Mutations at the interface of a minibinder with TonB

An arginine, long and positively charged, lies among the valine-rich strands of this site on the energy transducer TonB from Comamonadaceae. Variants of a 93-residue minibinder were compared against that surface. All structures and effects on binding described here came from computational prediction, and none was measured in a laboratory.

Target sequence: MPPPPPPPPPPPPAPVPAPPPPVSALPAPTLVSHAVSPLDYRKDGARHIYERNSHRIYKGQLPPLMHAVGVLQVQVDARGNVQNISWMRAPSHVPDVMREIERTVRAAAPFPAPVRMGSVTYTDVWLWDKSGNFQLDTLTEGQRNR

Starting binder sequence: MSALERLKEALERAEENPLDEEDLEEAVDEALEIIDENDLDSEELEELYEIILSFISKRMYVAVKQDPEEANDFLVEEYKKVKARLEEVEEAR

Backbone model:
Amino acid sequence: MPPPPPPPPPPPPAPVPAPPPPVSALPAPTLVSHAVSPLDYRKDGARHIYERNSHRIYKGQLPPLMHAVGVLQVQVDARGNVQNISWMRAPSHVPDVMREIERTVRAAAPFPAPVRMGSVTYTDVWLWDKSGNFQLDTLTEGQRNR
Amino acid sequence: MSALERLKEALERAEENPLDEEDLEEAVDEALEIIDENDLDSEELEELYEIILSFISKRMYVAVKQDPEEANDFLVEEYKKVKARLEEVEEAR
């Protein structure tokens, strides 16, 4: 296994008191994705959603009472903002789930900034359980076990 | 053998070719027939119908992995058929 890249450079020489919080200034993107392709970005996008929704991630293989499956596309700009959400395949038989998925994505913004690509369309498959918990295909283990 | 075990066996027989429309329709019809043969209470009915719905949804996942843009109308049609039965049970409570 190749070693992961070394951690970021050593922290600054000392933990200094944080400067006063920026007032009215546009925040710099603090989340960065090193992905060089949309397929690589899927890992960063899915992990980002999981980190912000850890209480709603269905753990384990596929959800036992899978309620909905959809393929969603999220356009992410150079700063990580969500510019558009569209369905490549909508689970139109469950419109309430469609709305909740869209809300979940918008609430996770900003996404990691795609600094090597400038912008990216993040595409993933959403697996929604009856409980309201979900998995993303990029991070689910169930696809490997059927 | 219990209705649950019979239903799971019926659905498992369709796993070899998961996107074959005839195999799916036969599996769902057999599962529904097993439910109709038994005198089940409303909680048992809801449980078994939800298992069938999940079975269909898992095949939608297989379908999107093969072609994420294809609609697969037969999956949606089977889902709606079973969902209608579940809704009747929920309304009768």

In the starting model, binder helix 3 laid Y61 and V64 against the target's hydrophobic strands, while binder E50 and K65 formed salt bridges with target K130 and D137, respectively. Helix 4 met the arginine, target R89, and the loop around target H93. Each trial mutated the best design so far and was compared with it.

Trial 1 combined K65Q, P68T and A71E and scored far below the starting design. The mutations removed the charge paired with target D137, replaced a loop proline resting on target V71 and M88, and put an acid near target R89. The variant could not be placed reliably on the target, and no single mutation could be blamed.

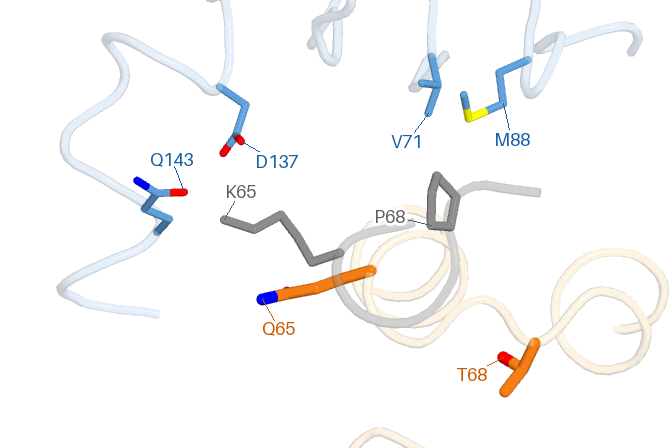
Binder K65Q and P68T laid onto the earlier pose, with old side chains gray, new ones orange, and target V71, M88, D137 and Q143 blue. Only one of the repeated predictions is pictured each time, with dashes for its possible hydrogen bonds; the text follows the consensus of the predictions, so the two can differ.

In trial 2, E50V, L53E and V64Y on helix 3 scored far below the start. Binder E50 had paired with target K130, L53 had grazed target M66, and V64 had nestled among target V69, V71, R89 and V125. No dependable complex emerged. Tyrosine may have been too large for the valine's space, although the lost salt bridge could also have mattered.

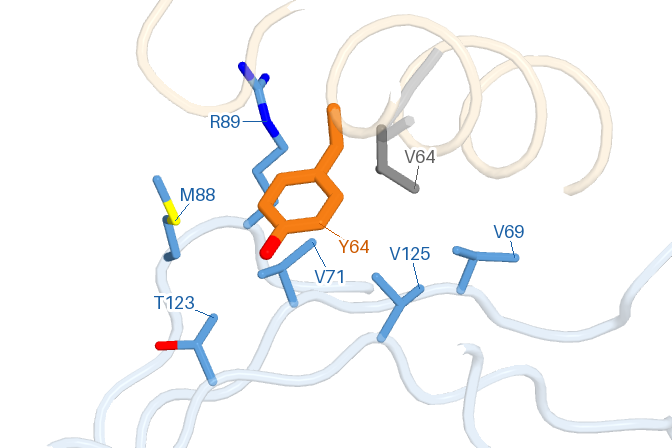
Binder V64Y with target V69, V71, R89 and V125.

E15M and E69F, in trial 3, scored below the start. Binder position 15, in a loop, made no lasting target contact with either side chain. On helix 4, F69 lay against target M88 just as the glutamate had, so the contacts did not explain the decline.

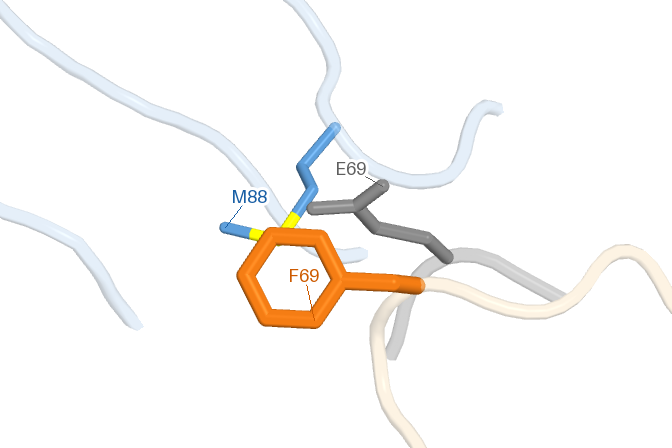
Binder E69F beside target M88.

Trial 4 placed E69N, A71L and L75I on helix 4 and scored far below the start. Binder E69 had rested on target M88, while A71 and L75 had only brushed target R89. The variant's position was uncertain. Bulkier or differently branched side chains might have disturbed how this helix sat beside the arginine.

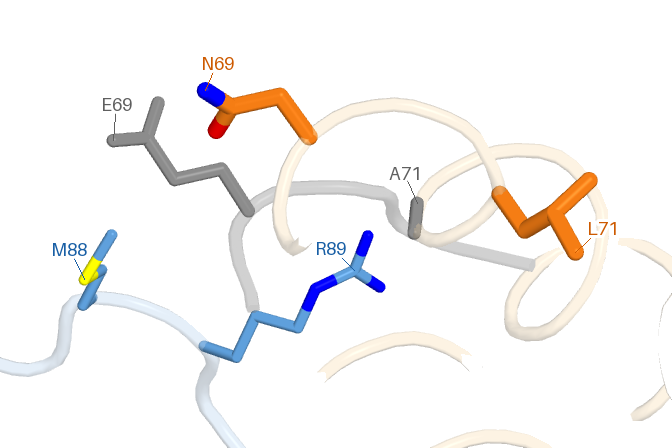
Binder E69N and A71L with target M88 and R89.

With L53Y and Y61I, trial 5 scored far below the start. Binder L53 had been peripheral, but Y61 had spanned target L62, M66, V69, V125, L127 and Q143 and hydrogen-bonded to D137. Isoleucine has neither the ring's reach nor its hydroxyl, which plausibly contributed to the lack of a well-defined complex.

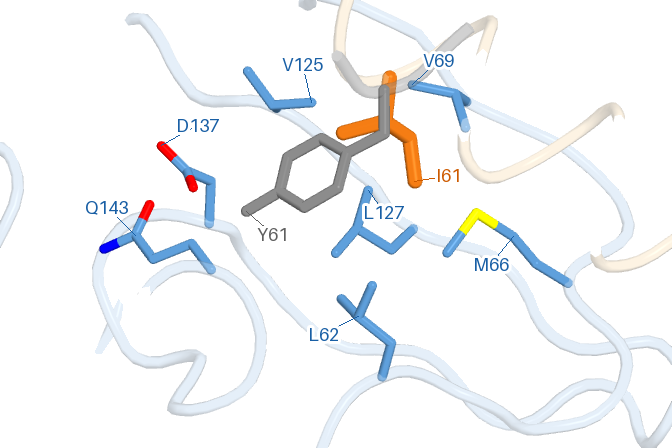
Binder Y61I laid onto the earlier pose, among target L62, M66, V69, V125, L127 and D137.

Trial 6 introduced P68N and N72Y and scored far above the start. On helix 4, binder N72 had hydrogen-bonded to target R89. Y72 instead lay against target R89 and A90 and bonded to the backbone of V69. In the binder loop, N68 gave up the proline's contacts with target V71 and M88 and only skimmed R89.

Nearby, binder D67 gained a salt bridge with target R89, and binder E69 moved from M88 to that arginine. Binder M60 and K65 lost their packing against target V69 and D137, respectively. An aromatic ring suits the long, flat-ended side chain of arginine and may explain the gain, though the loop change could have shared in it. Both mutations were carried forward.

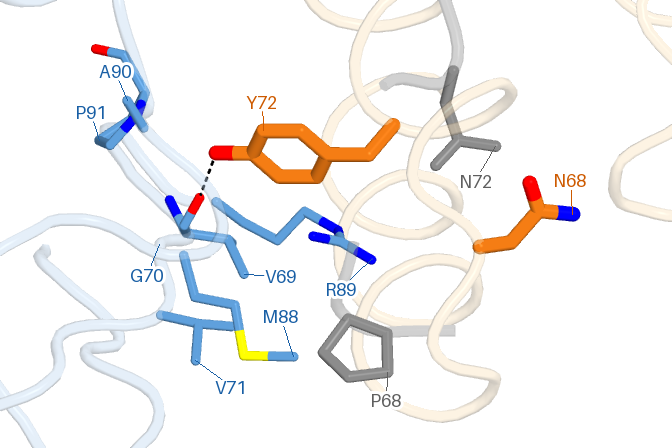
Binder N72Y and P68N with target V69, V71, M88, R89 and A90.

E12D, Y72W and V76L, in trial 7, scored above the trial 6 design. Binder W72 lay against target V69 and R89, giving up the tyrosine's backbone hydrogen bond and its contact with A90. Binder L76 touched target H93 as the valine had, and position 12 on helix 1 stayed out of the interface. Further along helix 4, Y79 gained a bond to the backbone of target H67 and contact with V94, and binder K83 bonded to the backbone of target H93. The larger hydrophobic side chains may have seated the helix better. All three mutations were kept, making this the best design so far.

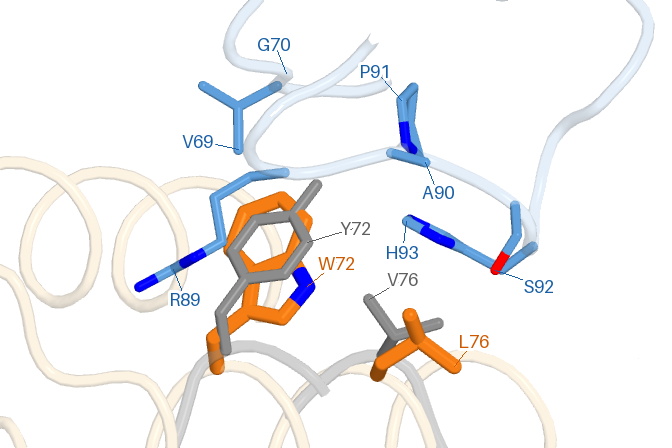
Binder Y72W and V76L with target V69, R89, A90 and H93.

Trial 8, carrying M60S, K65N and E69Q, scored far below that design. Binder M60 had touched target H93, K65 had paired with target D137, and E69 had leaned on target R89. No reliable placement was found. The loss of hydrophobic bulk, of complementary charge, or of both could have been responsible.

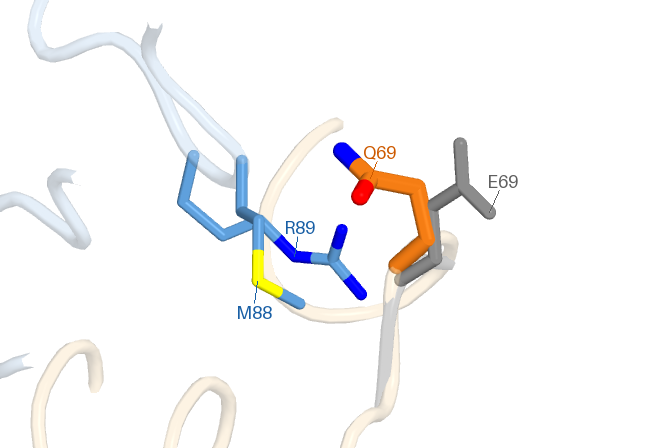
Binder E69Q laid onto the earlier pose, beside target M88 and R89.

In trial 9, S54L, S57M and Y61T scored far below the best design so far. The two binder serines had hydrogen-bonded to the target backbone, S54 at M66 and S57 at M66 and H67. Their replacements lacked hydroxyls and needed more room, while threonine was probably too short to cover the hydrophobic patch under binder Y61. The model settled on no clear binding arrangement.

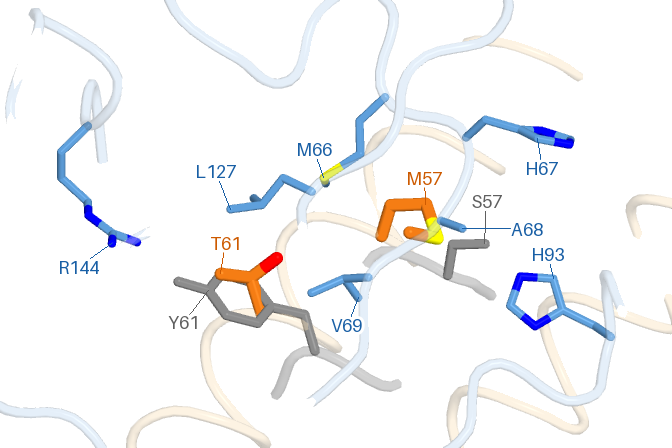
Binder Y61T and S57M with target M66, H67, V69 and L127.

Trial 10 made W72E, K80T and K83T on helix 4 and scored far below the best design so far. Binder W72 had covered target V69 and R89, and both lysines had engaged target H93. Glutamate could in principle pair with the arginine, yet no trustworthy complex resulted, suggesting that charge could not make up for the missing ring and lysines.

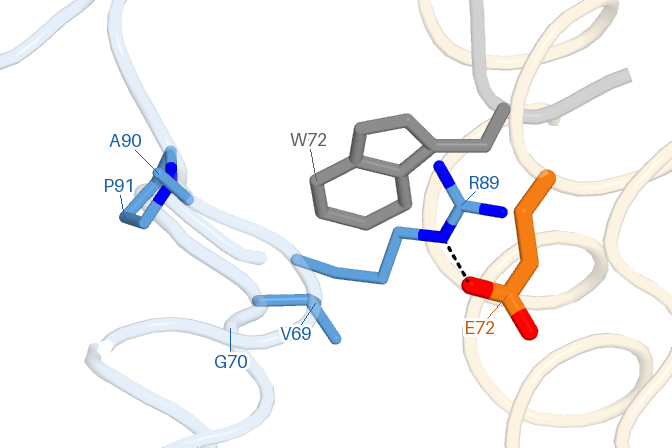
Binder W72E with target V69, R89 and A90.

K65L and K83S, in trial 11, scored below the best design so far. Binder L65 only grazed target D137, where the lysine had formed a salt bridge, and S83 no longer reached the backbone of target H93. Binder K58 also shifted its packing from target M66 to P64, and Y61 lost touch with target L62. Either missing polar interaction might account for the decline.

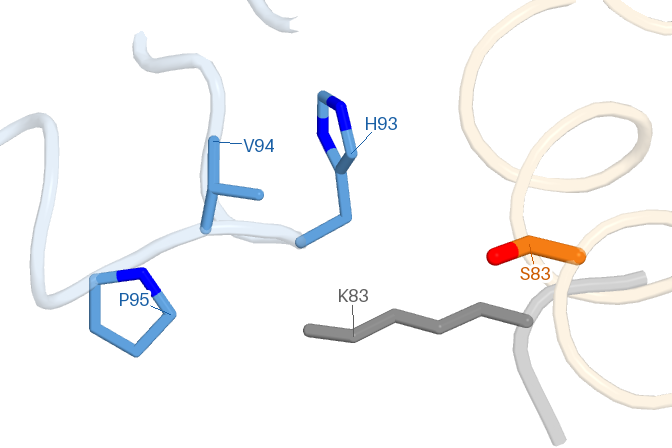
Binder K83S with target H93, V94 and P95.

Trial 12 brought S54I, S57W and V64T to helix 3 and scored far below the best design so far. Binder I54 touched target P64, L65 and R146, and W57 spread across target L65, M66, V69, L127 and Q143. Binder T64 kept the valine's neighbours. However, the serines' hydrogen bonds disappeared, as did the bond from binder K58 to the backbone of target P64 and the salt bridge from binder E50 to target K130. Added hydrophobic contact apparently did not repay these losses, and a polar threonine between target V71 and V125 may have added to the cost.

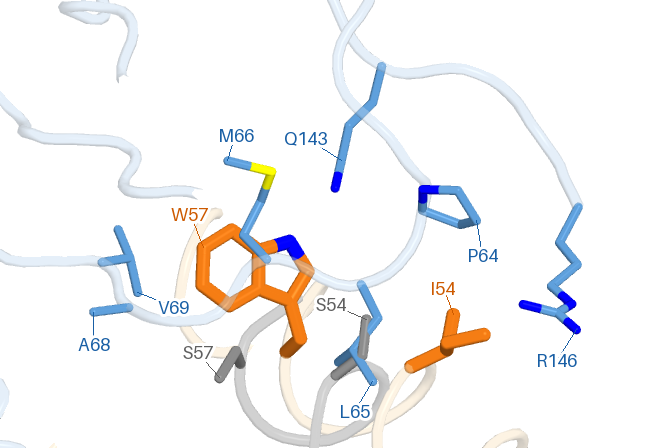
Binder S57W and S54I with target P64, L65, M66, V69, Q143 and R146.

With E50W and K83W, trial 13 scored about level with the best design so far. Both tryptophans lay against target H67, as did binder Y79, and W50 still touched target K130. The salt bridge to K130 was lost, along with hydrogen bonds to the target backbone at H93 and P64. New packing seemed to offset lost polar contacts at these positions, and the mutations were not kept.

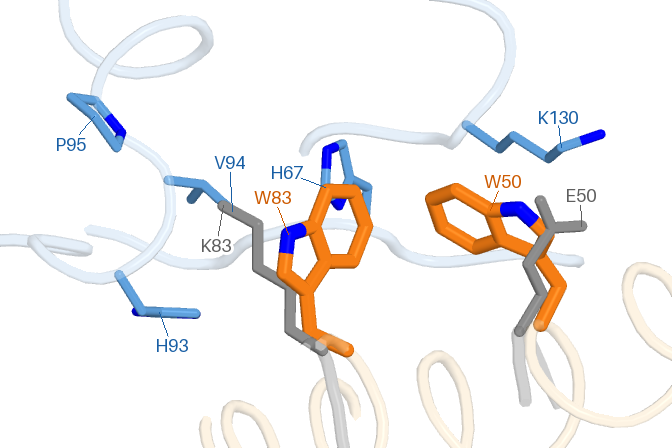
Binder E50W and K83W with target H67, H93, V94 and K130.

Trial 14 combined K58R, E69Q and W72Y and scored below the best design so far. Binder R58 bonded to the backbone of target P63 instead of P64 while staying on M66, and Q69 remained against target R89. Binder Y72 recovered its bond to the backbone of target V69 but lacked tryptophan's packing on that residue, and binder K83 lost its bond to target H93. The smaller ring was one possible cause among several.

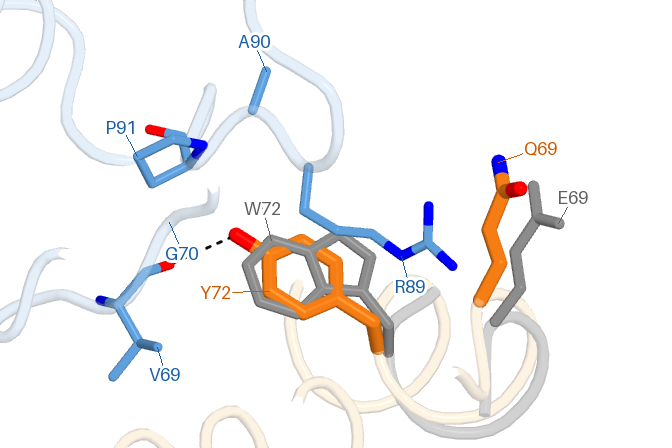
Binder W72Y and E69Q with target V69, R89 and A90.

In trial 15, Y79F and K83Y scored below the best design so far. Binder F79 still rested on target H93 and V94 but, without a hydroxyl, no longer hydrogen-bonded to H67. Binder Y83 exchanged the lysine's bond to the backbone of target H93 for contact with V94. Since trial 13 had tolerated an aromatic residue at position 83, the missing hydroxyl seemed the likelier cause, although it was not tested alone.

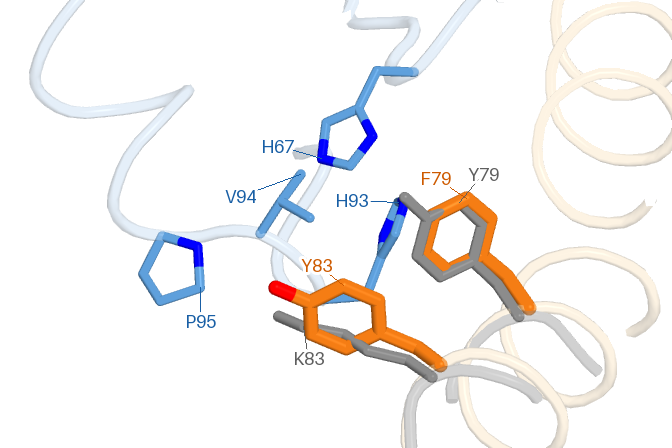
Binder Y79F and K83Y with target H67, H93 and V94.

L4V and W72Y, in trial 16, scored below the best design so far. Binder position 4, on helix 1, had no stable target contact before or after. Y72 lay on target R89 and A90 and bonded to the backbones of V69 and A90. Together with trial 14, this suggested that tryptophan's broader cover of target V69 was worth more than tyrosine's hydrogen bonds, though an effect of L4V on the binder's fold could not be excluded.

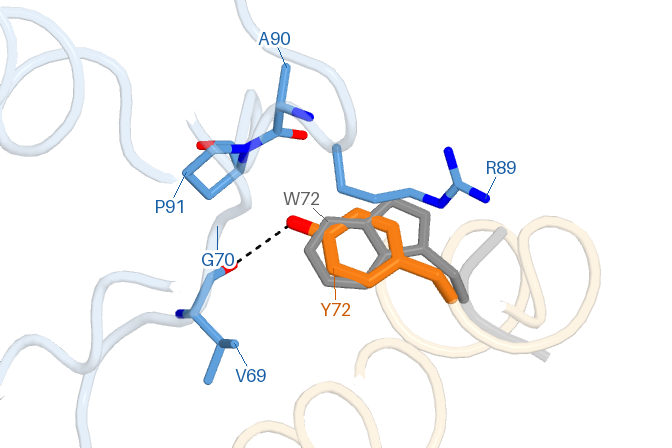
Binder W72Y with target V69, G70, R89, A90 and P91.

Trial 17 introduced E50R, M60I and L76N and scored roughly even with the best design so far. Binder R50 touched target L65 but brought a like charge near K130, I60 contacted target V69 in place of H93, and N76 kept only a glancing contact with H93. Hydrogen bonds from binder S54, S57 and K58 to the target backbone at M66, H67 and P64 were lost. New packing of binder L53 on target L65 and binder W72 on target A90 may have compensated. The mutations were not carried forward.

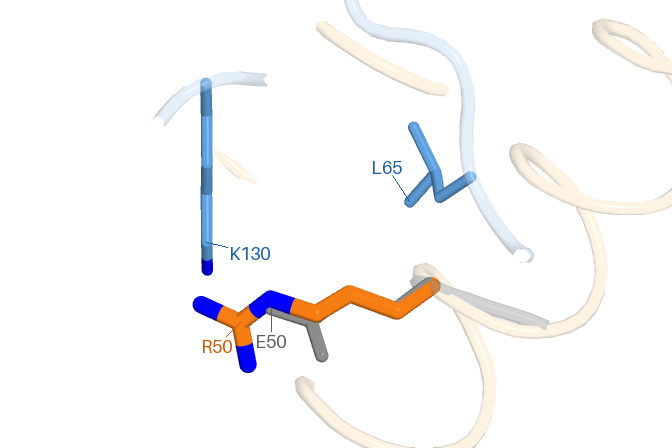
Binder E50R with target L65 and K130, the old binder laid onto the new pose.

V64L and D67N, in trial 18, scored below the best design so far. Binder V64 had fitted against target V71 and V125, whereas leucine touched V69, G70, V71 and R89 and left V125. The neutral N67 lost the binder loop's salt bridge with target R89, although binder E69 formed one instead. A poorer fit at position 64 or the relocated charge pair could each explain the result.

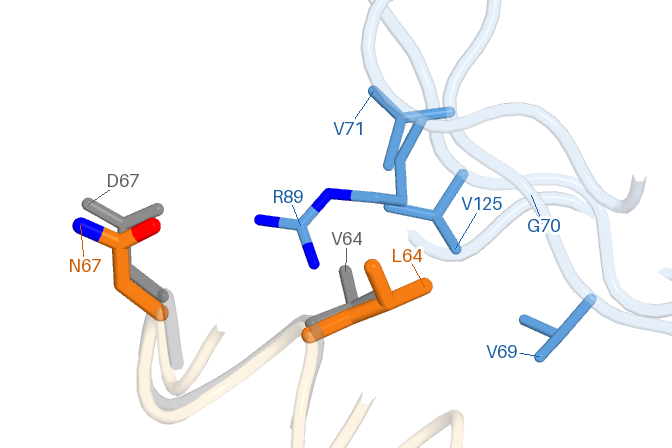
Binder V64L and D67N with target V69, G70, V71, R89 and V125.

The best design overall was that of trial 7, which carried E12D, P68N, N72W and V76L relative to the start. It scored far above the starting design, and its interface was predicted with confidence.

Final binder sequence: MSALERLKEALDRAEENPLDEEDLEEAVDEALEIIDENDLDSEELEELYEIILSFISKRMYVAVKQDNEEAWDFLLEEYKKVKARLEEVEEAR

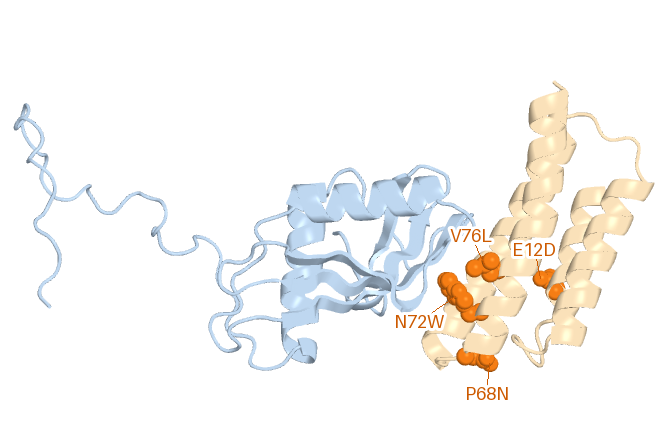
The whole final complex, with the target pale blue, the binder pale orange and side chains that differ from the start as orange spheres.

The predictions favored a binder with aromatic side chains over the target's hydrophobic strands: tyrosine at position 61, with its hydroxyl reaching target D137, and tryptophan, ahead of tyrosine, at position 72 against target V69 and R89. A compact valine suited position 64. Around this centre they favored small hydrogen-bonding serines at 54 and 57 against the target backbone at M66 and H67, a tyrosine at 79 bonding to target H67, and the charges of binder K65 and D67 opposite target D137 and R89. Binder positions 50, 60, 76 and 83 accepted other side chains in some combinations.

Because mutations came in groups, these assignments remained inferences. The changes to avoid, for predicted binding, were removing the rings at 61 or 72, putting bulky residues at 54 and 57, enlarging position 64, dropping the hydroxyl at 79, and neutralizing positions 65 or 67.